Client: An arginine on one of the target's helices sits among binder side chains that are aromatic, polar and acidic. What surrounds it? The target is a zinc-ribbon domain-containing protein from Clavibacter michiganensis, and the binder is a 72-residue minibinder.

Target: MPEPVDAWWARRRWSRGLDVPYPVGAYREAWASFPVLIRQYHPDLNRGITLTQVPPAADVLLTWQCDVGHVFVATPEEQRRRPGRERRRSSWCPDVLLYKSGLALVGESGVPRWCRV

Starting binder: GAAAREARRARILRLLLAYWRRRYERRAAELPGGISPEERARYEEQFELFKEVQKDNVDDVPPAELRFIARQ

This is the structural model for those sequences.
């Protein structure tokens, strides 16, 4: 179950015994091969957290912005799993997925992914 | 020729970098006390990643994205 970014960050800030580093820069090289994802990611949409602090395999819901300004929610894995053609386009703007619209968050209200201009 | 292609790539990179810088500046202006030195350092790290990666990847920036960032 992917976590909202606030919960993901809070737990890892206090759980230093986990093998998930939080320092700025720790994952810089891991993101260098994803220029479009870097263009879509904005720390201001994610509580000031940078991609360099997030493993690309992290099970966390991040907020992204497409190439025409739509804001949407996806995990790093969902972004990396886009087809090759789509990985090179920043126009990707997914609809709310069933997994992320509430069913995958049983026991709490789901945060619907959305596209907003 | 080659000089014209490099000039276009440099222009696109400048637009991308200017857009990202303006976005960070807007965030600082929206916060009553601005951004903390720690938050600014994090934004600068993200900006350096952006700059390093995009300088070699500007040819694939779609025209719609260029129009969007020009309006910002």
């Amino acid at each position: 179950m992917p976590e909202p970014v606030d919960a993901w960050w809070a737990r890892r800030r206090w759980s230093r015994g986990l093998d998930v580093p939080y320092p700025v820069g720790a994952y810089r090289e891991a993101w260098a091969s994803f220029p479009v994802l870097i263009r879509q990611y904005h720390p201001d949409l994610n509580r000031g957290i940078t991609l360099t602090q997030v493993p690309p395999a992290a099970d966390v819901l991040l907020t992204w912005q497409c190439d025409v300004g739509h804001v949407f929610v996806a995990t790093p894995e969902e972004q990396r799993r886009r087809p090759g053609r789509e990985r090179r386009r920043s126009s990707w703007c997914p609809d709310v997925l069933l997994y992320k619209s509430g069913l995958a968050l049983v026991g709490e209200s789901g945060v619907p992914r959305w596209c907003r201009v | 020729g080659a000089a014209a292609r490099e000039a276009r790539r440099a222009r696109i990179l400048r637009l991308l970098l200017a857009y990202w810088r303006r976005r960070y500046e807007r965030r600082a202006a929206e916060l009553p006390g601005g951004i903390s030195p720690e938050e600014r350092a994090r934004y600068e790290e993200q900006f350096e990643l952006f700059k390093e990666v995009q300088k070699d990847n500007v040819d694939d920036v779609p025209p719609a994205e260029l129009r969007f960032i020009a309006r910002q």

Consultant: All structures and binding effects here are inferred by computation, not observed. That arginine is Arg39. The binder's second helix runs past it and over a mostly nonpolar patch formed by the target's Ala32, Pro35 and Ile38, with Arg28 at the edge. The first helix meets the target's His42, Pro43 and Asp44, and the third covers its Asp67, Val68 and Gly69.

Client: What does p.Glu65Asp do in the binder's third helix?

Consultant: Predicted affinity falls. Glu65 forms a salt bridge with the target's Arg39 while lying near its like-charged Asp67. The shorter aspartate still hydrogen-bonds to the target's Ser90 but loses the bridge, so it probably suffers the repulsion without the compensation.

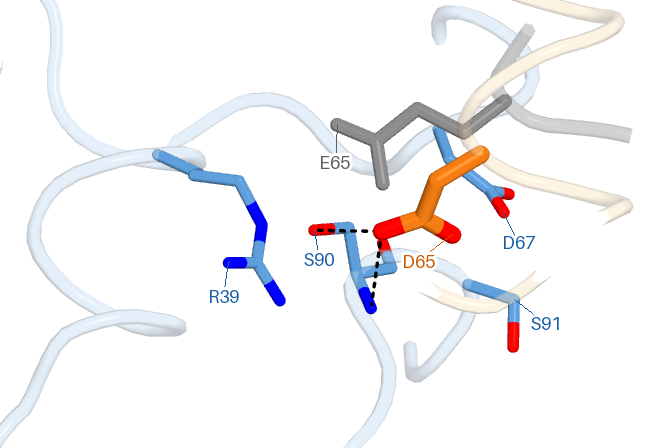
Close-up of p.Glu65Asp near Arg39, Asp67 and Ser90, with the old side chain gray, the new one orange and target residues blue. In every panel, a dashed line is a polar contact in that particular model; only those that persist from model to model count as bonds in the text.

Client: And p.Asn57Tyr + p.Phe68Tyr?

Consultant: This mutant has lower predicted affinity. Tyr57, on the second helix, rests against the target's Pro35 just as asparagine does. Tyr68 adds a hydrogen bond to the target's Gln65 and keeps Val68 and Gly69, but leaves Asp67. Neither substitution can be blamed individually.

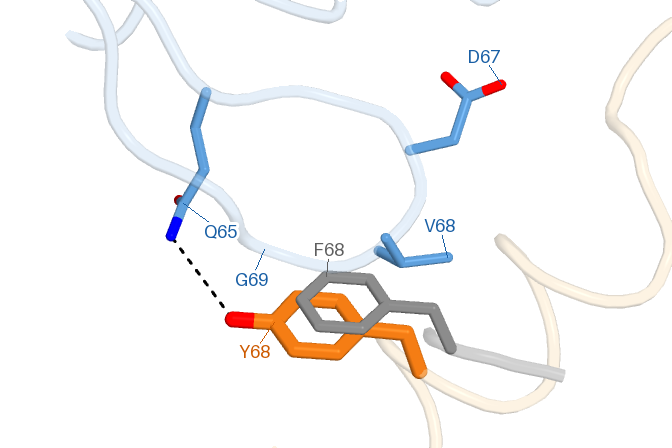
p.Phe68Tyr beside the target's Gln65, Asp67, Val68 and Gly69.

Client: What about p.Trp20Tyr, in the first helix?

Consultant: Predicted affinity rises, and this becomes the current lead. Tryptophan lies against the target's Pro43, whereas tyrosine lies against His42 and hydrogen-bonds to the backbone of Tyr41. A ring tipped with a hydroxyl seems to suit this loop, even though the binder's Arg42 loses a hydrogen bond.

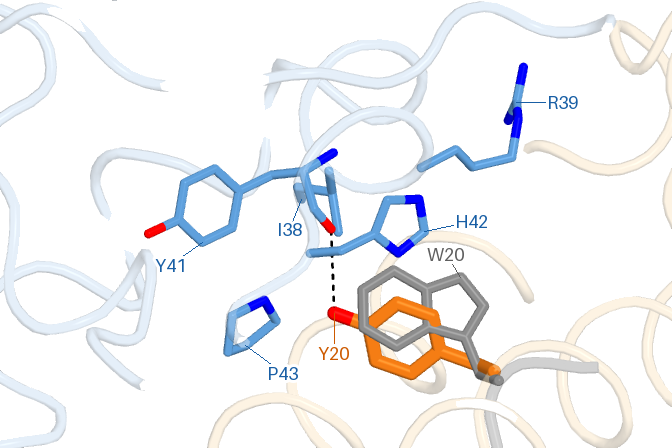
p.Trp20Tyr with the target's Tyr41, His42 and Pro43.

Client: With Tyr20 in place, how does p.Glu65Gln fare?

Consultant: Predicted affinity holds steady, so the current lead stays. Glutamine still touches the target's Asp67, but removing the charge ends both the repulsion there and the salt bridge to Arg39. The two effects plausibly cancel.

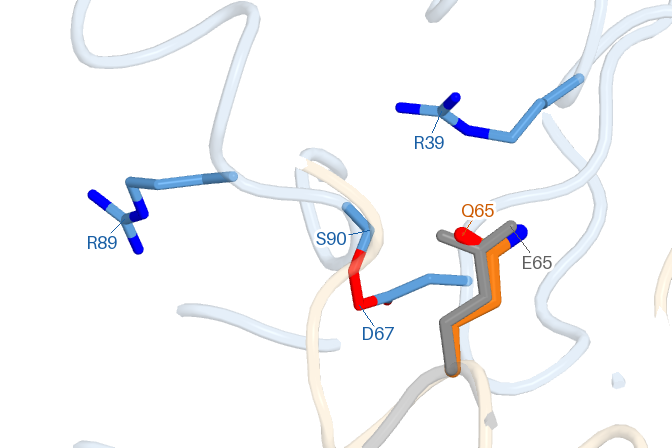
p.Glu65Gln near the target's Arg39 and Asp67.

Client: Does p.Phe68Leu matter?

Consultant: Yes, predicted affinity falls. The phenyl ring covers the target's Val68 and Gly69, while leucine touches Asp67 instead. Glycine has no side chain, and the surface it leaves open may be better covered by a flat ring than by a branched group.

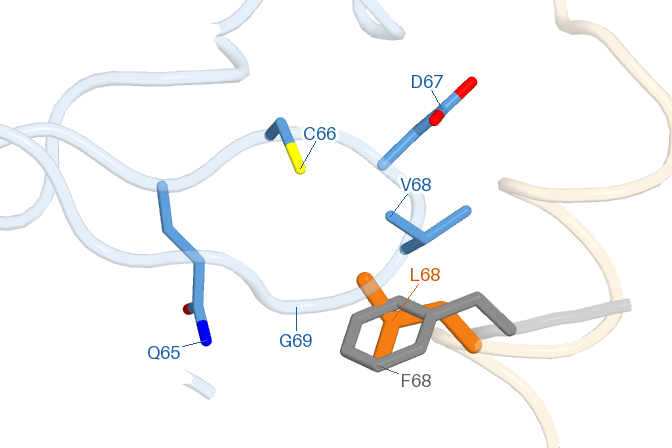
p.Phe68Leu against the target's Asp67, Val68 and Gly69.

Client: What happens with p.Glu65Pro + p.Phe68Glu?

Consultant: Predicted affinity falls steeply. Neither new residue keeps a stable contact, so the third helix loses its hold on the target's Arg39 and on Asp67 through Gly69. Proline can distort a helix, and glutamate puts a negative charge near Asp67; either could contribute.

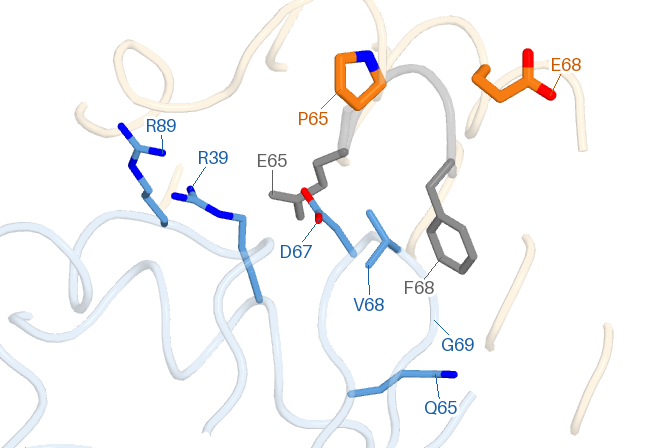
p.Glu65Pro + p.Phe68Glu with the target's Arg39, Asp67, Val68 and Gly69.

Client: And p.Asp60Gln, in the loop before that helix?

Consultant: There is no real change in predicted affinity. Both side chains only graze the target around Arg39, which probably leaves little to gain or lose.

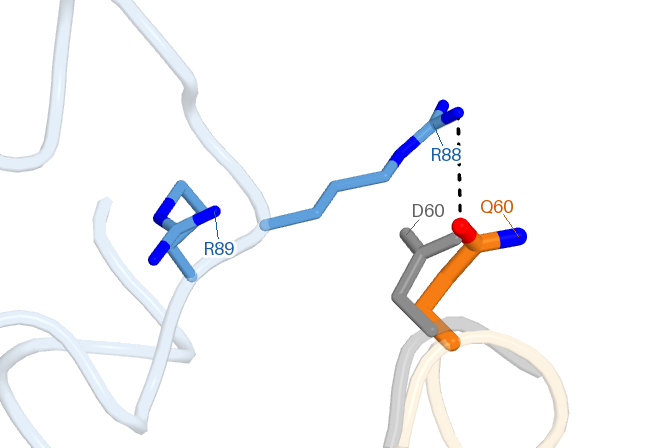
p.Asp60Gln near the target's Arg88 and Arg89.

Client: How about p.Glu65Asn + p.Phe68Leu?

Consultant: The pair makes predicted affinity fall. Asn65 gives up the salt bridge to the target's Arg39 and hydrogen-bonds to Asp67, while Leu68 reaches Val68 but misses Gly69. Leucine is unfavorable alone, so it may account for the drop.

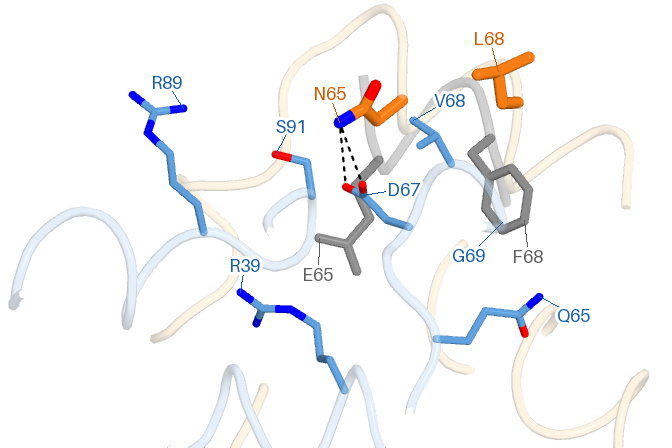
p.Glu65Asn + p.Phe68Leu with the target's Arg39, Asp67, Val68 and Gly69.

Client: What comes of p.Tyr19Thr + p.Gln54Glu?

Consultant: A large fall in predicted affinity, and no reliable placement of the binder. In the current lead, Tyr19 touches the target's His42, and Gln54 hydrogen-bonds to Arg39 and the Pro35 backbone. Glutamate might seem a natural partner for arginine, but it cannot donate a hydrogen bond to a backbone carbonyl. That is one possible cause, with two substitutions involved.

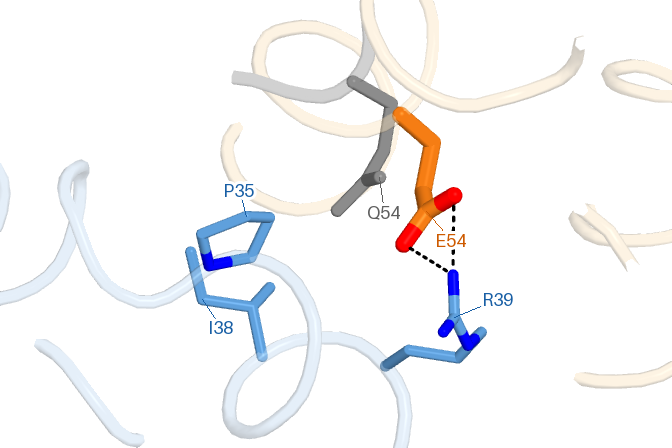
p.Gln54Glu with the target's Pro35, Ile38 and Arg39.

Client: And p.Glu45Met + p.Glu65Asn?

Consultant: Predicted affinity stays about level. Met45, on the second helix, keeps contact with the target's Val24 but loses Gly25, Thr52 and the salt bridge to Arg28. Asn65 trades its predecessor's charge interactions for a hydrogen bond to the Asp67 backbone. The contacts do not explain why the losses cost so little.

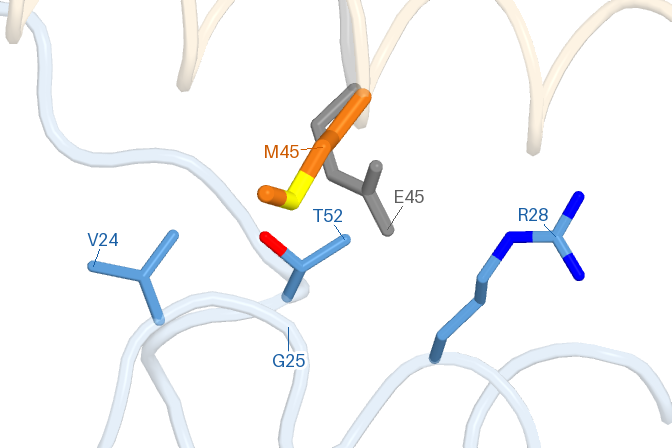
p.Glu45Met beside the target's Val24, Gly25, Arg28 and Thr52.

Client: What of p.Tyr20Met + p.Leu49Glu?

Consultant: Predicted affinity falls sharply, and the complex cannot be modelled with confidence. Methionine lacks the hydroxyl that Tyr20 offers the target's Tyr41 backbone. Glutamate brings a charge to where Leu49 nestles among the target's Arg28, Ile38 and Thr52. Either change could be damaging.

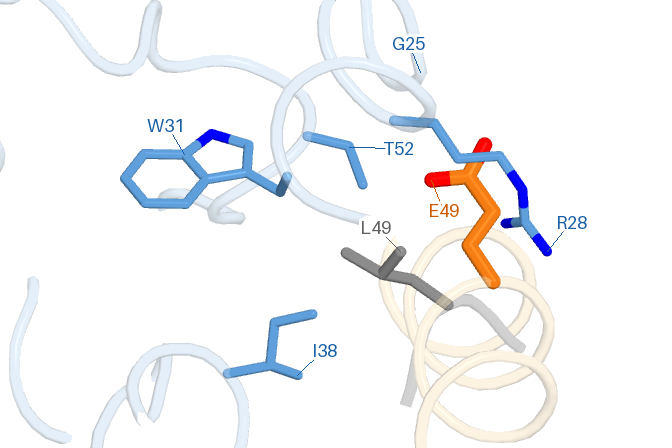
p.Leu49Glu laid onto the earlier design's pose, with the target's Arg28, Trp31, Ile38 and Thr52.

Client: How does p.Glu45Asp + p.Glu65Gln compare?

Consultant: Predicted affinity rises, making this mutant the current lead. Asp45 keeps the salt bridge to the target's Arg28 and adds hydrogen bonds to Thr50 and Thr52, while the binder's Arg42 regains its bond to the target's Gly48 backbone. The binder's Gln65 again simply touches Asp67. Since that substitution is neutral alone, the gain probably comes from the shorter acid fitting beside the threonine hydroxyls.

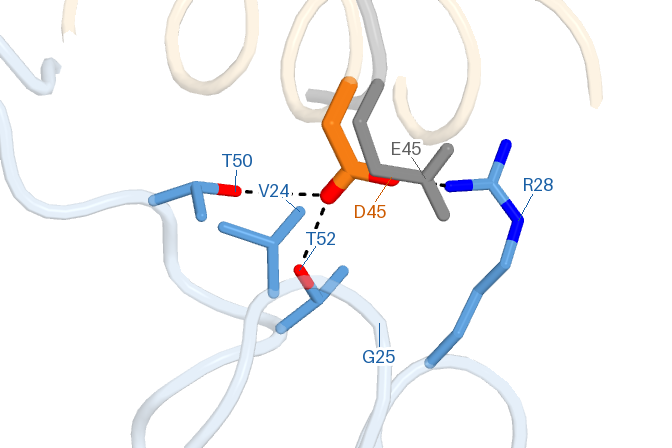
p.Glu45Asp with the target's Arg28, Thr50 and Thr52.

Client: From there, what does p.Tyr43Phe + p.Asp60Gly do?

Consultant: It leaves predicted affinity much as it is. The binder's Tyr43 lies across the target's Pro43, Asp44 and Gly48, whereas phenylalanine only brushes Pro43. Position 60 stays peripheral. New contacts, such as Tyr20 against the target's Tyr41, may make up the difference.

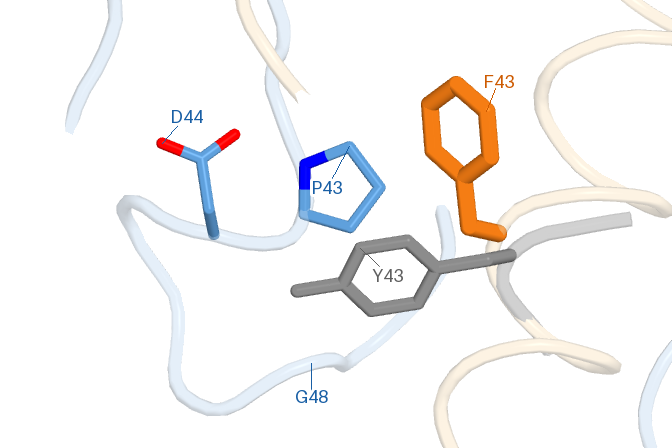
p.Tyr43Phe near the target's Pro43, Asp44 and Gly48.

Client: And p.Asp45Glu + p.Pro62Val?

Consultant: Here predicted affinity falls. Glutamate retains the salt bridge to the target's Arg28 but loses the hydrogen bonds to Thr50 and Thr52. The loop residue at 62 hardly meets the target in either form. This supports aspartate at 45, although removing proline could also loosen the loop.

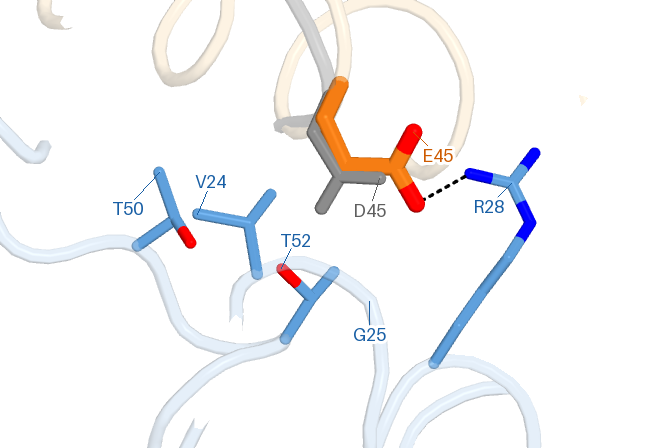
p.Asp45Glu with the target's Arg28, Thr50 and Thr52.

Client: What is the effect of p.Leu49Phe?

Consultant: Predicted affinity is essentially unchanged, so it is not carried forward. The ring keeps leucine's partners and also reaches the target's Trp31 and Ala32. However, the binder's Asp45 loses its backbone hydrogen bond to Arg28 and its packing against Thr52, perhaps offsetting the wider coverage.

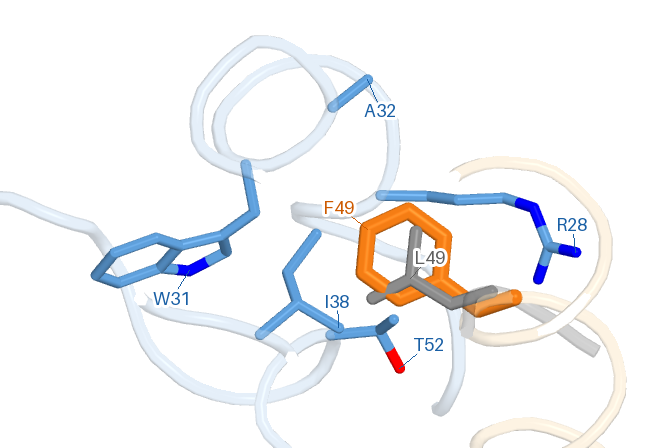
p.Leu49Phe among the target's Arg28, Trp31, Ala32, Ile38 and Thr52.

Client: And p.Gln54Arg + p.Gln65Tyr?

Consultant: Predicted affinity falls a long way. Arg54 loses glutamine's hydrogen bonds to the target's Pro35 and Arg39, and sets a positive charge beside that arginine. Tyr65 touches Arg39 as well as Asp67. The lost bonds and repulsion are the likelier cause, though the substitutions are not separated.

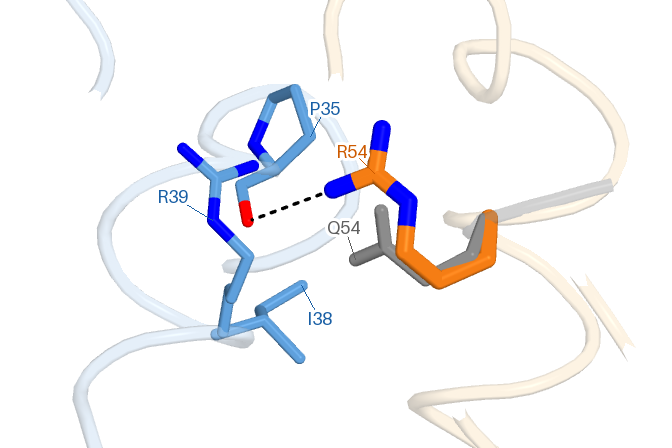
p.Gln54Arg with the target's Pro35, Ile38 and Arg39.

Client: What about p.Gln46Arg + p.Pro62Asp?

Consultant: The result is a fall in predicted affinity. The binder's Gln46 hydrogen-bonds to the target's Thr50 and Leu51 backbone; arginine bonds to the Tyr41 backbone instead, and Asp45 also loses its bond to Thr50. Asp62 gains hydrogen bonds to the target's Ser90 and Ser91, apparently without making up for the disrupted network.

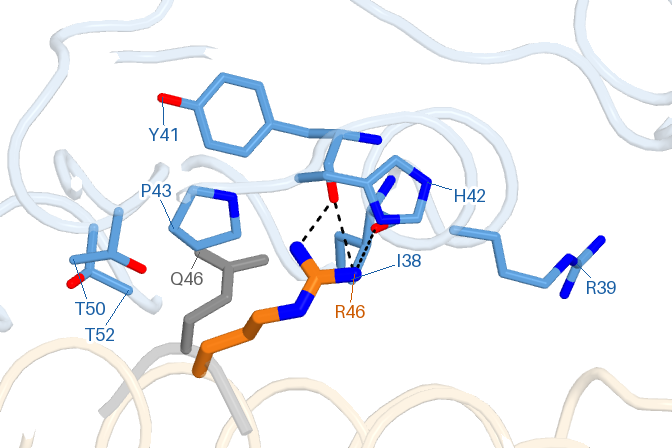
p.Gln46Arg near the target's Tyr41, Pro43 and Thr50.

Client: How does p.Leu49Phe + p.Phe50Thr fare?

Consultant: Predicted affinity rises, and the mutant becomes the current lead. Phe49 again extends to the target's Trp31 and Ala32. The binder's Thr50 keeps contact with Ile38 but leaves Arg39, which the binder's Leu16 now touches. Phe49 alone is neutral, so threonine matters in this pairing, possibly because a smaller neighbor lets the ring settle.

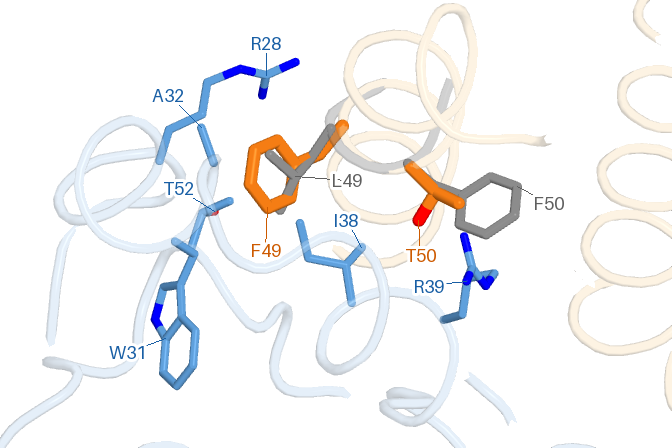
p.Leu49Phe + p.Phe50Thr with the target's Trp31, Ala32, Ile38 and Arg39.

Client: And p.Tyr19Gln?

Consultant: Predicted affinity barely moves, and the substitution is not kept. In the current lead, Tyr19 only skims the target's Gln65, and glutamine is similarly marginal. Nearby, the binder's Tyr20 switches its hydrogen bonding from the target's Arg39 backbone to those of Ile38 and Tyr41.

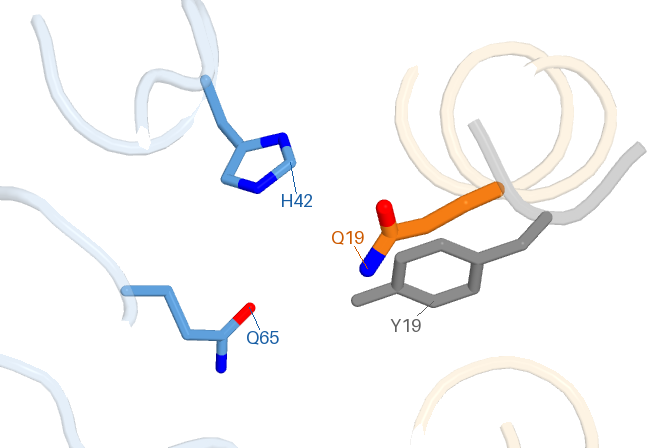
p.Tyr19Gln near the target's His42 and Gln65.

Client: Which design is best overall?

Consultant: The one carrying p.Trp20Tyr + p.Glu45Asp + p.Leu49Phe + p.Phe50Thr + p.Glu65Gln. Its predicted affinity is far above the starting binder's, and its interface is modelled with confidence.

Final binder: GAAAREARRARILRLLLAYYRRRYERRAAELPGGISPEERARYEDQFEFTKEVQKDNVDDVPPAQLRFIARQ

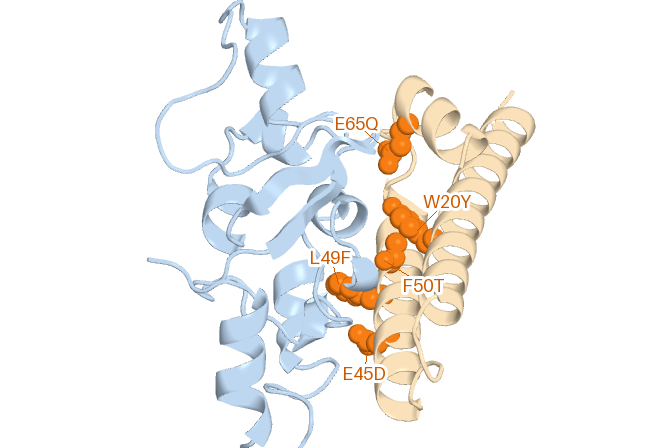
The final complex, with the target pale blue, the binder pale orange and side chains that differ from the start as orange spheres.

Client: So what does this target want from a binder?

Consultant: The predictions favor a second helix with a nonpolar center and well-fitted polar flanks. In the center, the binder's Phe49, paired with a small Thr50, joins Val53 over the target's Ala32 and Ile38. On one side, a short acid at 45 engages the target's Arg28 and both threonines, with Gln46 bonding alongside. On the other, a neutral amide at 54 links the target's Pro35 backbone and Arg39.

The outer helices do best with tyrosine at 20, offering its hydroxyl to the target's backbone, and phenylalanine at 68, covering the target's Val68 and Gly69. Binder position 65 accepts glutamate or glutamine, and positions 19 and 60 tolerate some change.

The predictions argue against aspartate at 65 and leucine at 68. They also warn against charge at 49, 54 or 68, arginine at 46 and proline at 65, although that evidence comes only from paired substitutions.